Designing a nanobody against the transcriptional repressor SdpR

The target is SdpR from Planctomycetia, or possibly one domain of it: MKDQAEFQACAERLKALADPERLRILQVLFGGPCTVGEIAERLSEDIVKVSHHLSILRRGKIVLPTRQGRFIQYSIHPEVIPAELPTTDVAKIDFGCCHLDLKLEPRET

The starting nanobody, numbered sequentially along its chain, is: QLQLVESGGGLVQAGGSMRLSCAASRNIIIYIMGWHRQAPGKQRELVAKIFADYIKYADSVKGRFTISRDNTKNTVYLQMNSLKVEDTAVYYCAALQYYLAQIYWGQGTQVTVSS

Folding the sequences together gives this model.
Amino acid sequence: MKDQAEFQACAERLKALADPERLRILQVLFGGPCTVGEIAERLSEDIVKVSHHLSILRRGKIVLPTRQGRFIQYSIHPEVIPAELPTTDVAKIDFGCCHLDLKLEPRET
Amino acid sequence: QLQLVESGGGLVQAGGSMRLSCAASRNIIIYIMGWHRQAPGKQRELVAKIFADYIKYADSVKGRFTISRDNTKNTVYLQMNSLKVEDTAVYYCAALQYYLAQIYWGQGTQVTVSS
């Protein structure tokens, strides 16, 4: 049985995903690292709203910002990437106590 | 194509130390780099991984093993201290780029810990 600390962390991560816009952001990021501006453009969303959602995802350790020169890129956090090799048509997120499969839109090759 | 070459394995007595190296043929900044191990008759398991400032260890090695990297040399290291017989395994270096569904493996290096 998983201990209380693991369930608390898992619940907080699930809450961070429980939003339609945050799920859309994750689908973008499973296609590769993006800046906040790139995410906003792809989703046709207000950059301030996207930045707010990214902060929630970052607090939940679902996304990781990294500095690339002058820019900050967001990627899927390595902690939630499962040990199995991911596929290009299903995004897999592993919270330890549970895991989620998100169906991805087909990608241009 | 990314090539990974491990070195530094061998025989060591329990309680001893050993440092493994993984030299990559290209820049490693974009990859989640890691060390995995496989003992005889067991499944390959994660030992440690590193990406940017993020580091994760398996519970069995916390406090004894340290992963690090040198991006200028395209090299990842595993410092192994306080070695135990159960650490005996083939150690593999891995590089993962999750959004391209690509994982690269080294050939592996044997680490044997004798009592």
């Amino acid at each position: 049985m998983k201990d209380q600390a693991e369930f608390q962390a898992c619940a907080e991560r699930l809450k961070a995903l429980a939003d339609p816009e945050r799920l859309r952001i994750l689908q973008v990021l499973f296609g590769g690292p993006c800046t906040v501006g790139e995410i906003a453009e792809r989703l046709s969303e207000d950059i301030v709203k996207v930045s707010h959602h990214l902060s929630i995802l970052r607090r939940g350790k679902i996304v990781l910002p990294t500095r690339q020169g002058r820019f900050i890129q967001y990627s899927i956090h390595p902690e939630v990437i499962p040990a199995e090799l991911p596929t290009t048509d299903v995004a897999k997120i592993d919270f330890g106590c549970c895991h989620l499969d998100l169906k991805l839109e087909p990608r241009e090759t | 194509q990314l090539q990974l070459v491990e070195s530094g394995g061998g025989l060591v007595q329990a309680g001893g130390s050993m440092r493994l190296s993984c030299a990559a043929s290209r820049n490693i900044i974009i990859y989640i780099m890691g060390w995995h191990r496989q003992a005889p008759g067991k499944q390959r398991e994660l030992v440690a991984k590193i990406f940017a400032d993020y580091i994760k260890y398996a519970d069995s090695v916390k406090g004894r093993f340290t992963i690090s990297r040198d991006n200028t040399k395209n090299t990842v290291y595993l410092q192994m201290n306080s070695l135990k017989v159960e650490d005996t395994a083939v150690y593999y270096c891995a590089a993962l780029q999750y959004y391209l569904a690509q994982i690269y493996w080294g050939q592996g290096t044997q680490v044997t810990v004798s009592s």

Every structure and binding outcome here is computed, and none has been measured.

1. What happens when the nanobody's CDR3 loop takes L96T and Y98S? The candidate is a far poorer predicted binder than the starting design, which remains the incumbent. Binder Y98 normally hydrogen-bonds to the target backbone at L29 and I76 and rests against F30, I76 and I81, while binder L96 only grazes the surface. With small polar residues at both positions, the nanobody cannot be placed reliably. Losing the tyrosine is the likelier cause, though the pair does not isolate it.

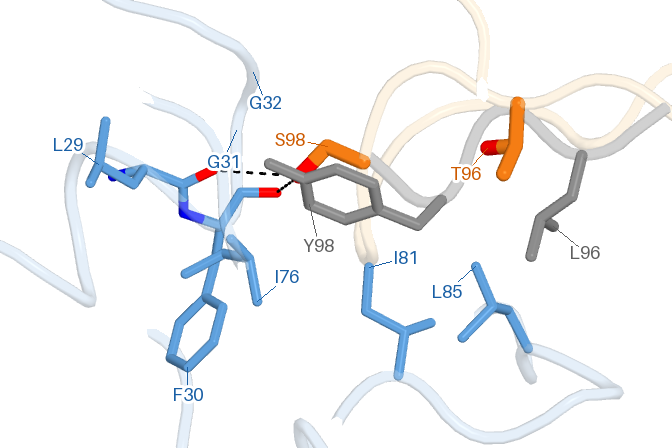
Y98S and L96T near target L29, F30, I76, I81 and L85, with old side chains in gray, new ones in orange and target residues in blue. Throughout, dashed lines are the polar contacts of just the one model drawn; the discussion ignores those that don't recur across predictions.

2. How does Y54F fare together with Y99K? It scores far below the incumbent, with no dependable bound arrangement. In the starting design, Y54 of CDR2 lies against target H77, P78 and E79. Y99 of CDR3 covers target G31, G32 and P33, and its backbone hydrogen-bonds to target R107. One edit removes a hydroxyl and the other trades a flat ring for a flexible, charged chain, and either could be responsible.

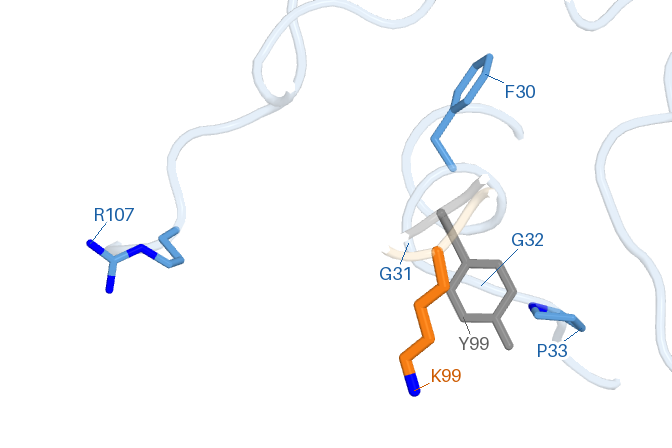
Y99K beside target F30, G31, G32, P33 and R107.

3. What about I30L with Y99W? This pair is predicted to boost binding, and the candidate becomes the incumbent. In CDR1, L30 reaches target P33 and Q73, where I30 had no lasting contact. Binder W99 covers the same G31 to P33 stretch of the target as the tyrosine, and a broad ring plausibly suits the backbone that glycines leave exposed. Binder F51 and Y98 also pick up target S75, and binder A52 meets target T66, although the hydrogen bonds to target R107 and P78 drop away. The two edits share the credit.

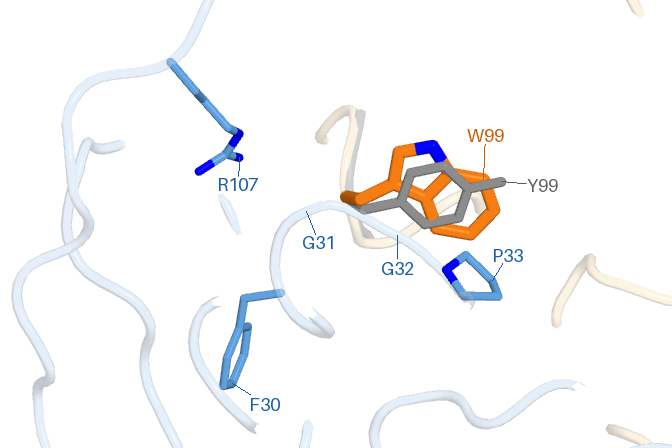
Y99W beside target F30, G31, G32, P33 and R107.

4. Can leucine stand in for the CDR2 tyrosine, as Y54L? The edit is computed to be strongly unfavorable. The tyrosine spans target H77, P78 and E79, whereas the leucine version finds no convincing position on the target. Hydrophobicity alone seems insufficient here, perhaps because a flat ring lies against proline in a way that a shorter, branched chain cannot.

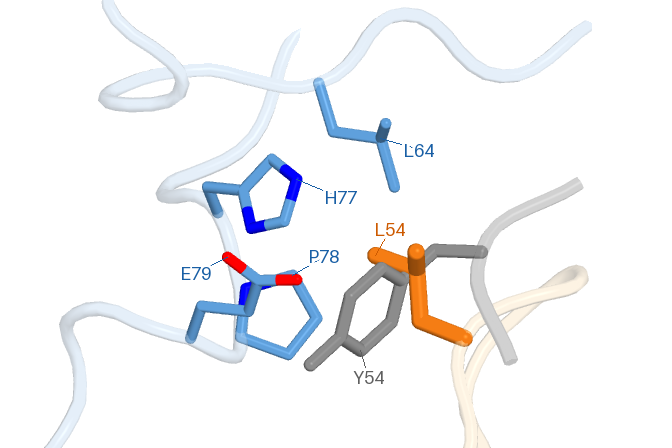
Y54L with target L64, H77, P78 and E79.

5. What comes of shrinking one aromatic and enlarging another, with F51A and Y98W? The candidate is predicted to bind much worse. In CDR2, F51 presses on target L64, S75 and P78, but alanine hardly reaches that patch. Binder W98 still meets target F30, I76 and I81, yet gives up the tyrosine's backbone hydrogen bonds. Both losses may contribute.

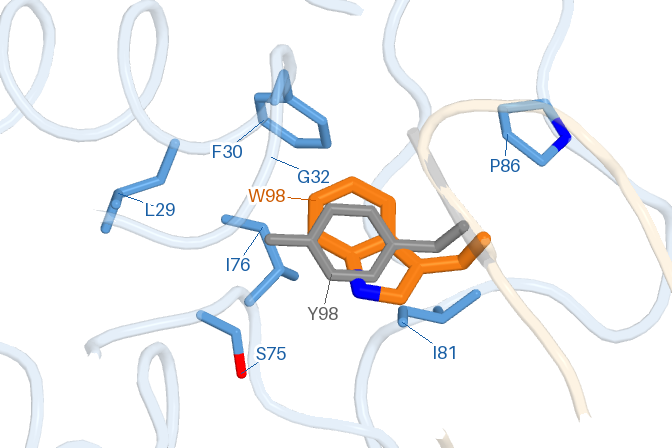
Y98W among target residues including L29, F30, S75, I76 and I81.

6. How do polar amides do at those positions, as F51Q and Y98N? They make a poorer predicted binder. Binder Q51 keeps target L64 and P78 and adds a hydrogen bond to S75. Binder N98, however, leaves the tyrosine's site for target G31 and G32, while binder W99 shifts from that stretch to target F30. The gains, which include a renewed bond from binder K49 to target P78, apparently cannot pay for this rearrangement of CDR3.

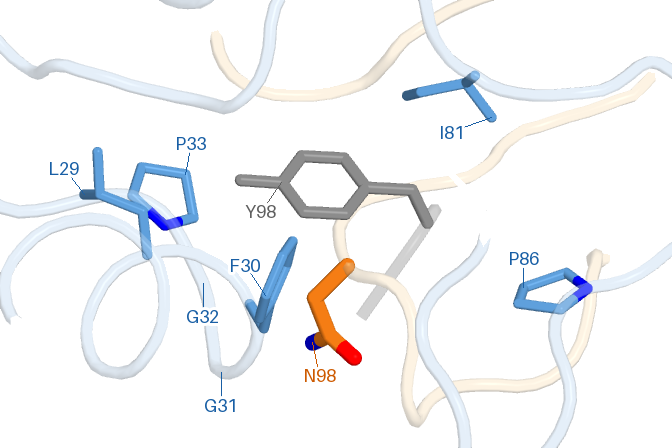
Y98N with target residues including F30, G31, G32 and I81.

7. What does Y98I do on its own? It is predicted to diminish binding sharply, and no trustworthy complex emerges. Isoleucine is nonpolar, like target F30, I76 and I81, but it is short, branches close to the backbone and has no hydroxyl. It probably can neither fill the tyrosine's space nor replace its hydrogen bonds.

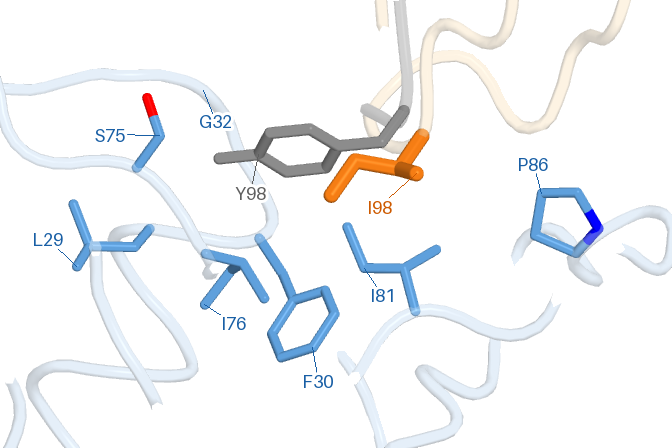
Y98I near target L29, F30, S75, I76 and I81.

8. Does the site take to F51M with Y98L? This candidate scores below the incumbent. Binder M51 holds on to target L64 and P78 but lets go of S75. Binder L98 sits against target I76, I81 and P86, without the F30 contact or the backbone hydrogen bonds. The larger change in contacts is at position 98, which makes it the likelier source of the cost.

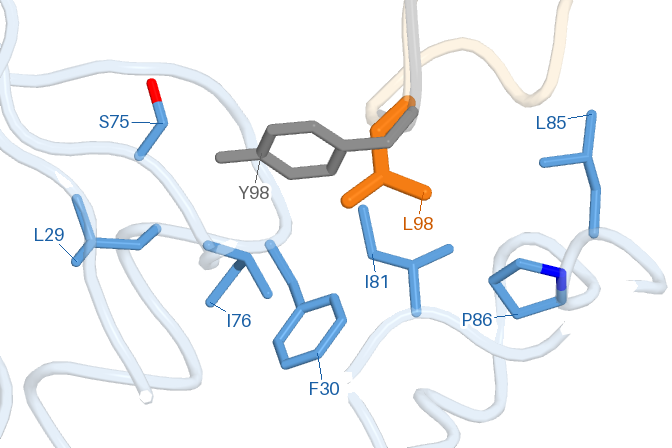
Y98L with target residues including F30, I76, I81 and P86.

9. Where do Y54E and W99L lead? The result is a much poorer predicted binder, with no reliable placement on the target. The edits remove the rings that cover target H77 to E79 and G31 to P33. Glutamate would also bring a negative charge near target E79, so repulsion may add to the lost packing.

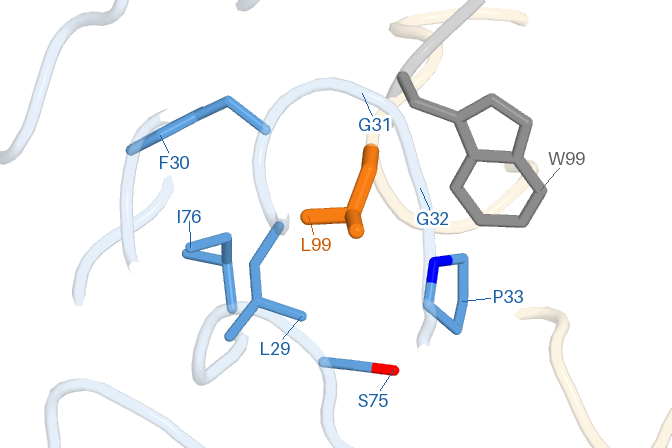
W99L, laid onto the earlier design's pose, near target F30, G31, G32 and P33.

10. What does extra bulk in CDR1 do, in the form of I32W? The nanobody is predicted to bind worse. Tryptophan keeps the isoleucine's contact with target P78 and adds I81, while binder A52 gains target L64. These contacts do not explain the decline, a reminder that touching more of the target need not help.

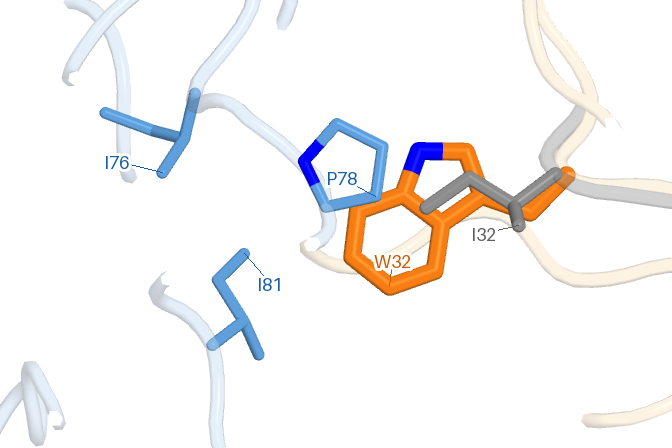
I32W beside target I76, P78 and I81.

11. Does removing only a hydroxyl, with Y98F, make a difference? The edit is computed to be unfavorable. The ring still lies against target F30, I76 and I81, but the hydrogen bonds to the L29 and I76 backbone disappear, along with the S75 contact. So small a chemical change suggests that the hydroxyl itself matters, satisfying polar backbone groups beside a greasy patch.

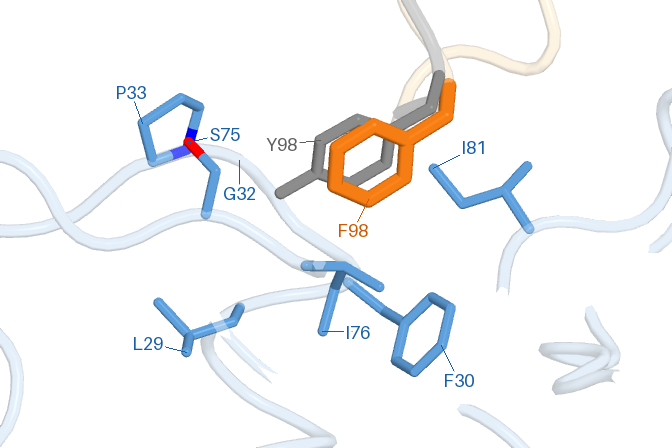
Y98F among target L29, F30, S75, I76 and I81.

12. How do the positive charges of Q102K and I103R play out in CDR3? The candidate is a better predicted binder and takes over as incumbent. Neither old residue has a persistent target contact in the previous incumbent, and now K102 just brushes target L85 and R103 target A83. Binder K49 also regains its hydrogen bond to the target P78 backbone. Such light contacts explain little, and neither new charge forms a salt bridge, so the pair's benefit may be indirect.

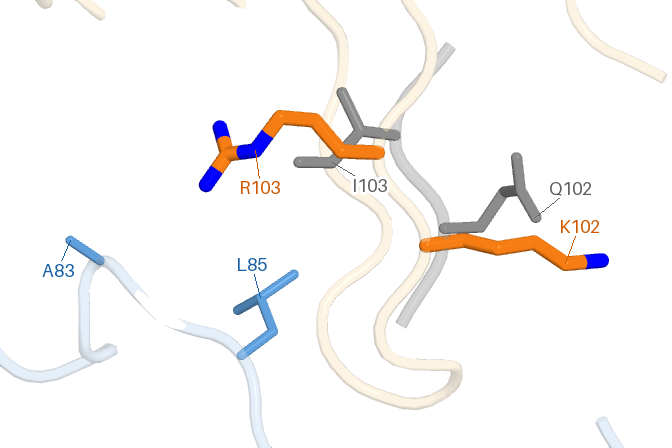
Q102K and I103R with target A83 and L85.

13. What happens with F51L alone? It scores above the incumbent and is carried forward. Leucine retains target L64 and P78 while giving up S75. Meanwhile binder L30 gains target T66, and binder Y54 gains target L64. Position 51 evidently needs no ring, and a smaller hydrophobic residue may let its neighbors settle closer.

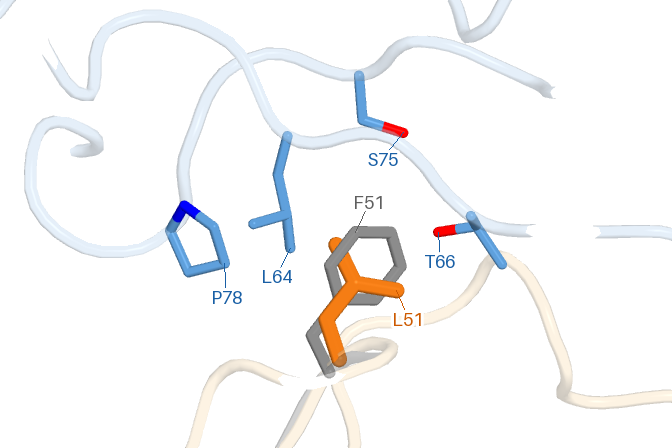
F51L beside target L64, T66, S75 and P78.

14. What is the effect of I32N with A101G? Together they are predicted to diminish binding. Binder residue 32 still meets target P78, and residue 101 in CDR3 still skims target L85 and P86, so the contacts leave the result unexplained. An amide may suit proline less well, or glycine may loosen the loop.

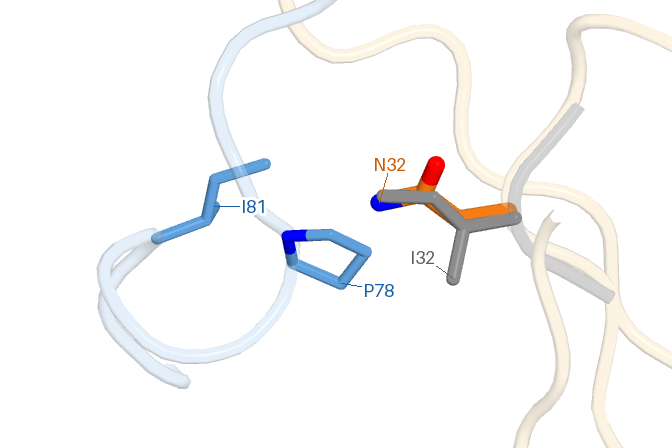
I32N next to target P78 and I81.

15. Can a hydroxyl without a ring serve in CDR2, as Y54S? This candidate scores far below the incumbent. Serine keeps only target L64 and loses H77, P78 and E79. Taken with the leucine result, this suggests that the position depends on the reach and broad face of the aromatic side chain.

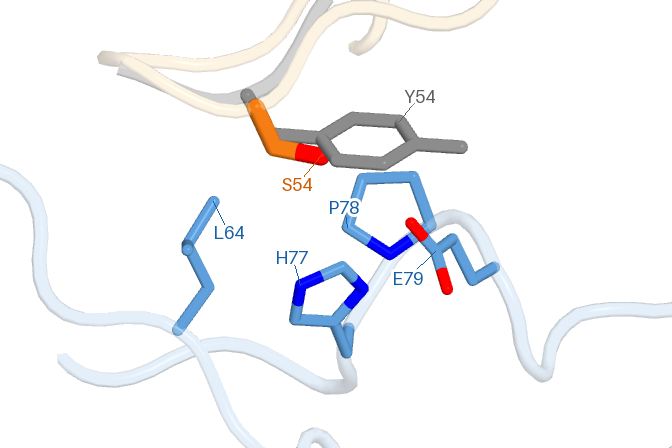
Y54S with target L64, H77, P78 and E79.

16. Could glutamine take on the CDR3 tyrosine's role, as Y98Q? It is predicted to bind worse, so the incumbent stays. Although an amide can form hydrogen bonds, Q98 makes none to the target backbone and retains only target I81. The site appears to favor a polar group held at the tip of a rigid ring.

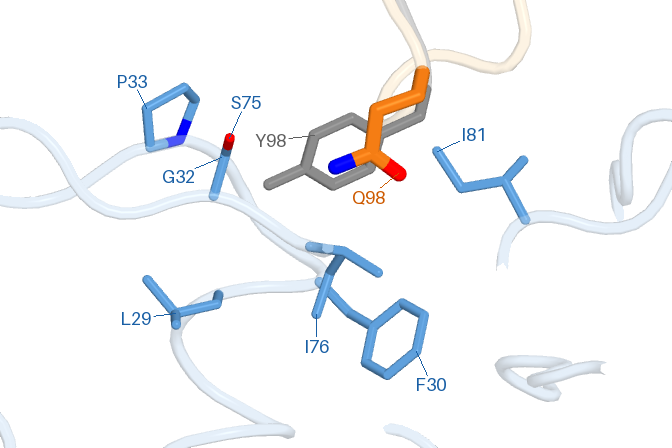
Y98Q near target L29, F30, S75, I76 and I81.

The best design overall is candidate 13, which carries I30L, F51L, Y99W, Q102K and I103R. It is a far better predicted binder than the start, with a confidently modelled interface.

Its sequence is: QLQLVESGGGLVQAGGSMRLSCAASRNIILYIMGWHRQAPGKQRELVAKILADYIKYADSVKGRFTISRDNTKNTVYLQMNSLKVEDTAVYYCAALQYWLAKRYWGQGTQVTVSS

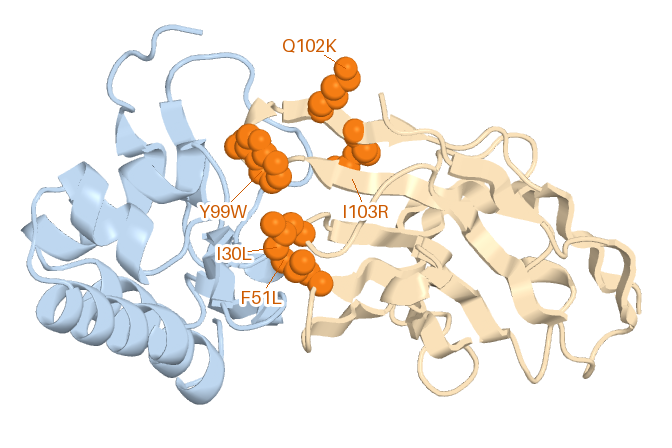
The whole final complex, with the target in pale blue, the binder in pale orange and side chains that differ from the start as orange spheres.

The predictions favor a binder built around aromatic side chains at positions 54, 98 and 99. Binder Y98 combines packing on target F30, S75, I76 and I81 with hydrogen bonds to the L29 and I76 backbone, and every candidate that replaces it scores lower. Binder Y54 covers target L64 and H77 to E79, and every candidate without it scores far lower. Position 99 appears to suit a broad ring over target G31 to P33, although it is only ever edited alongside another position.

Around these, the models prefer medium-sized hydrophobic residues: binder L51 against target L64 and P78, binder I32 against P78, and binder L30 against target P33, T66 and Q73. Polar support comes from binder K49, bonded to the target P78 backbone, and binder K56, in a salt bridge with target E79, though neither is tested by an edit. Lysine at 102 and arginine at 103 are favored as a pair at the rim. The predictions argue against replacing either anchoring tyrosine, even with phenylalanine at 98, and against enlarging position 32 to tryptophan for the sake of extra contact.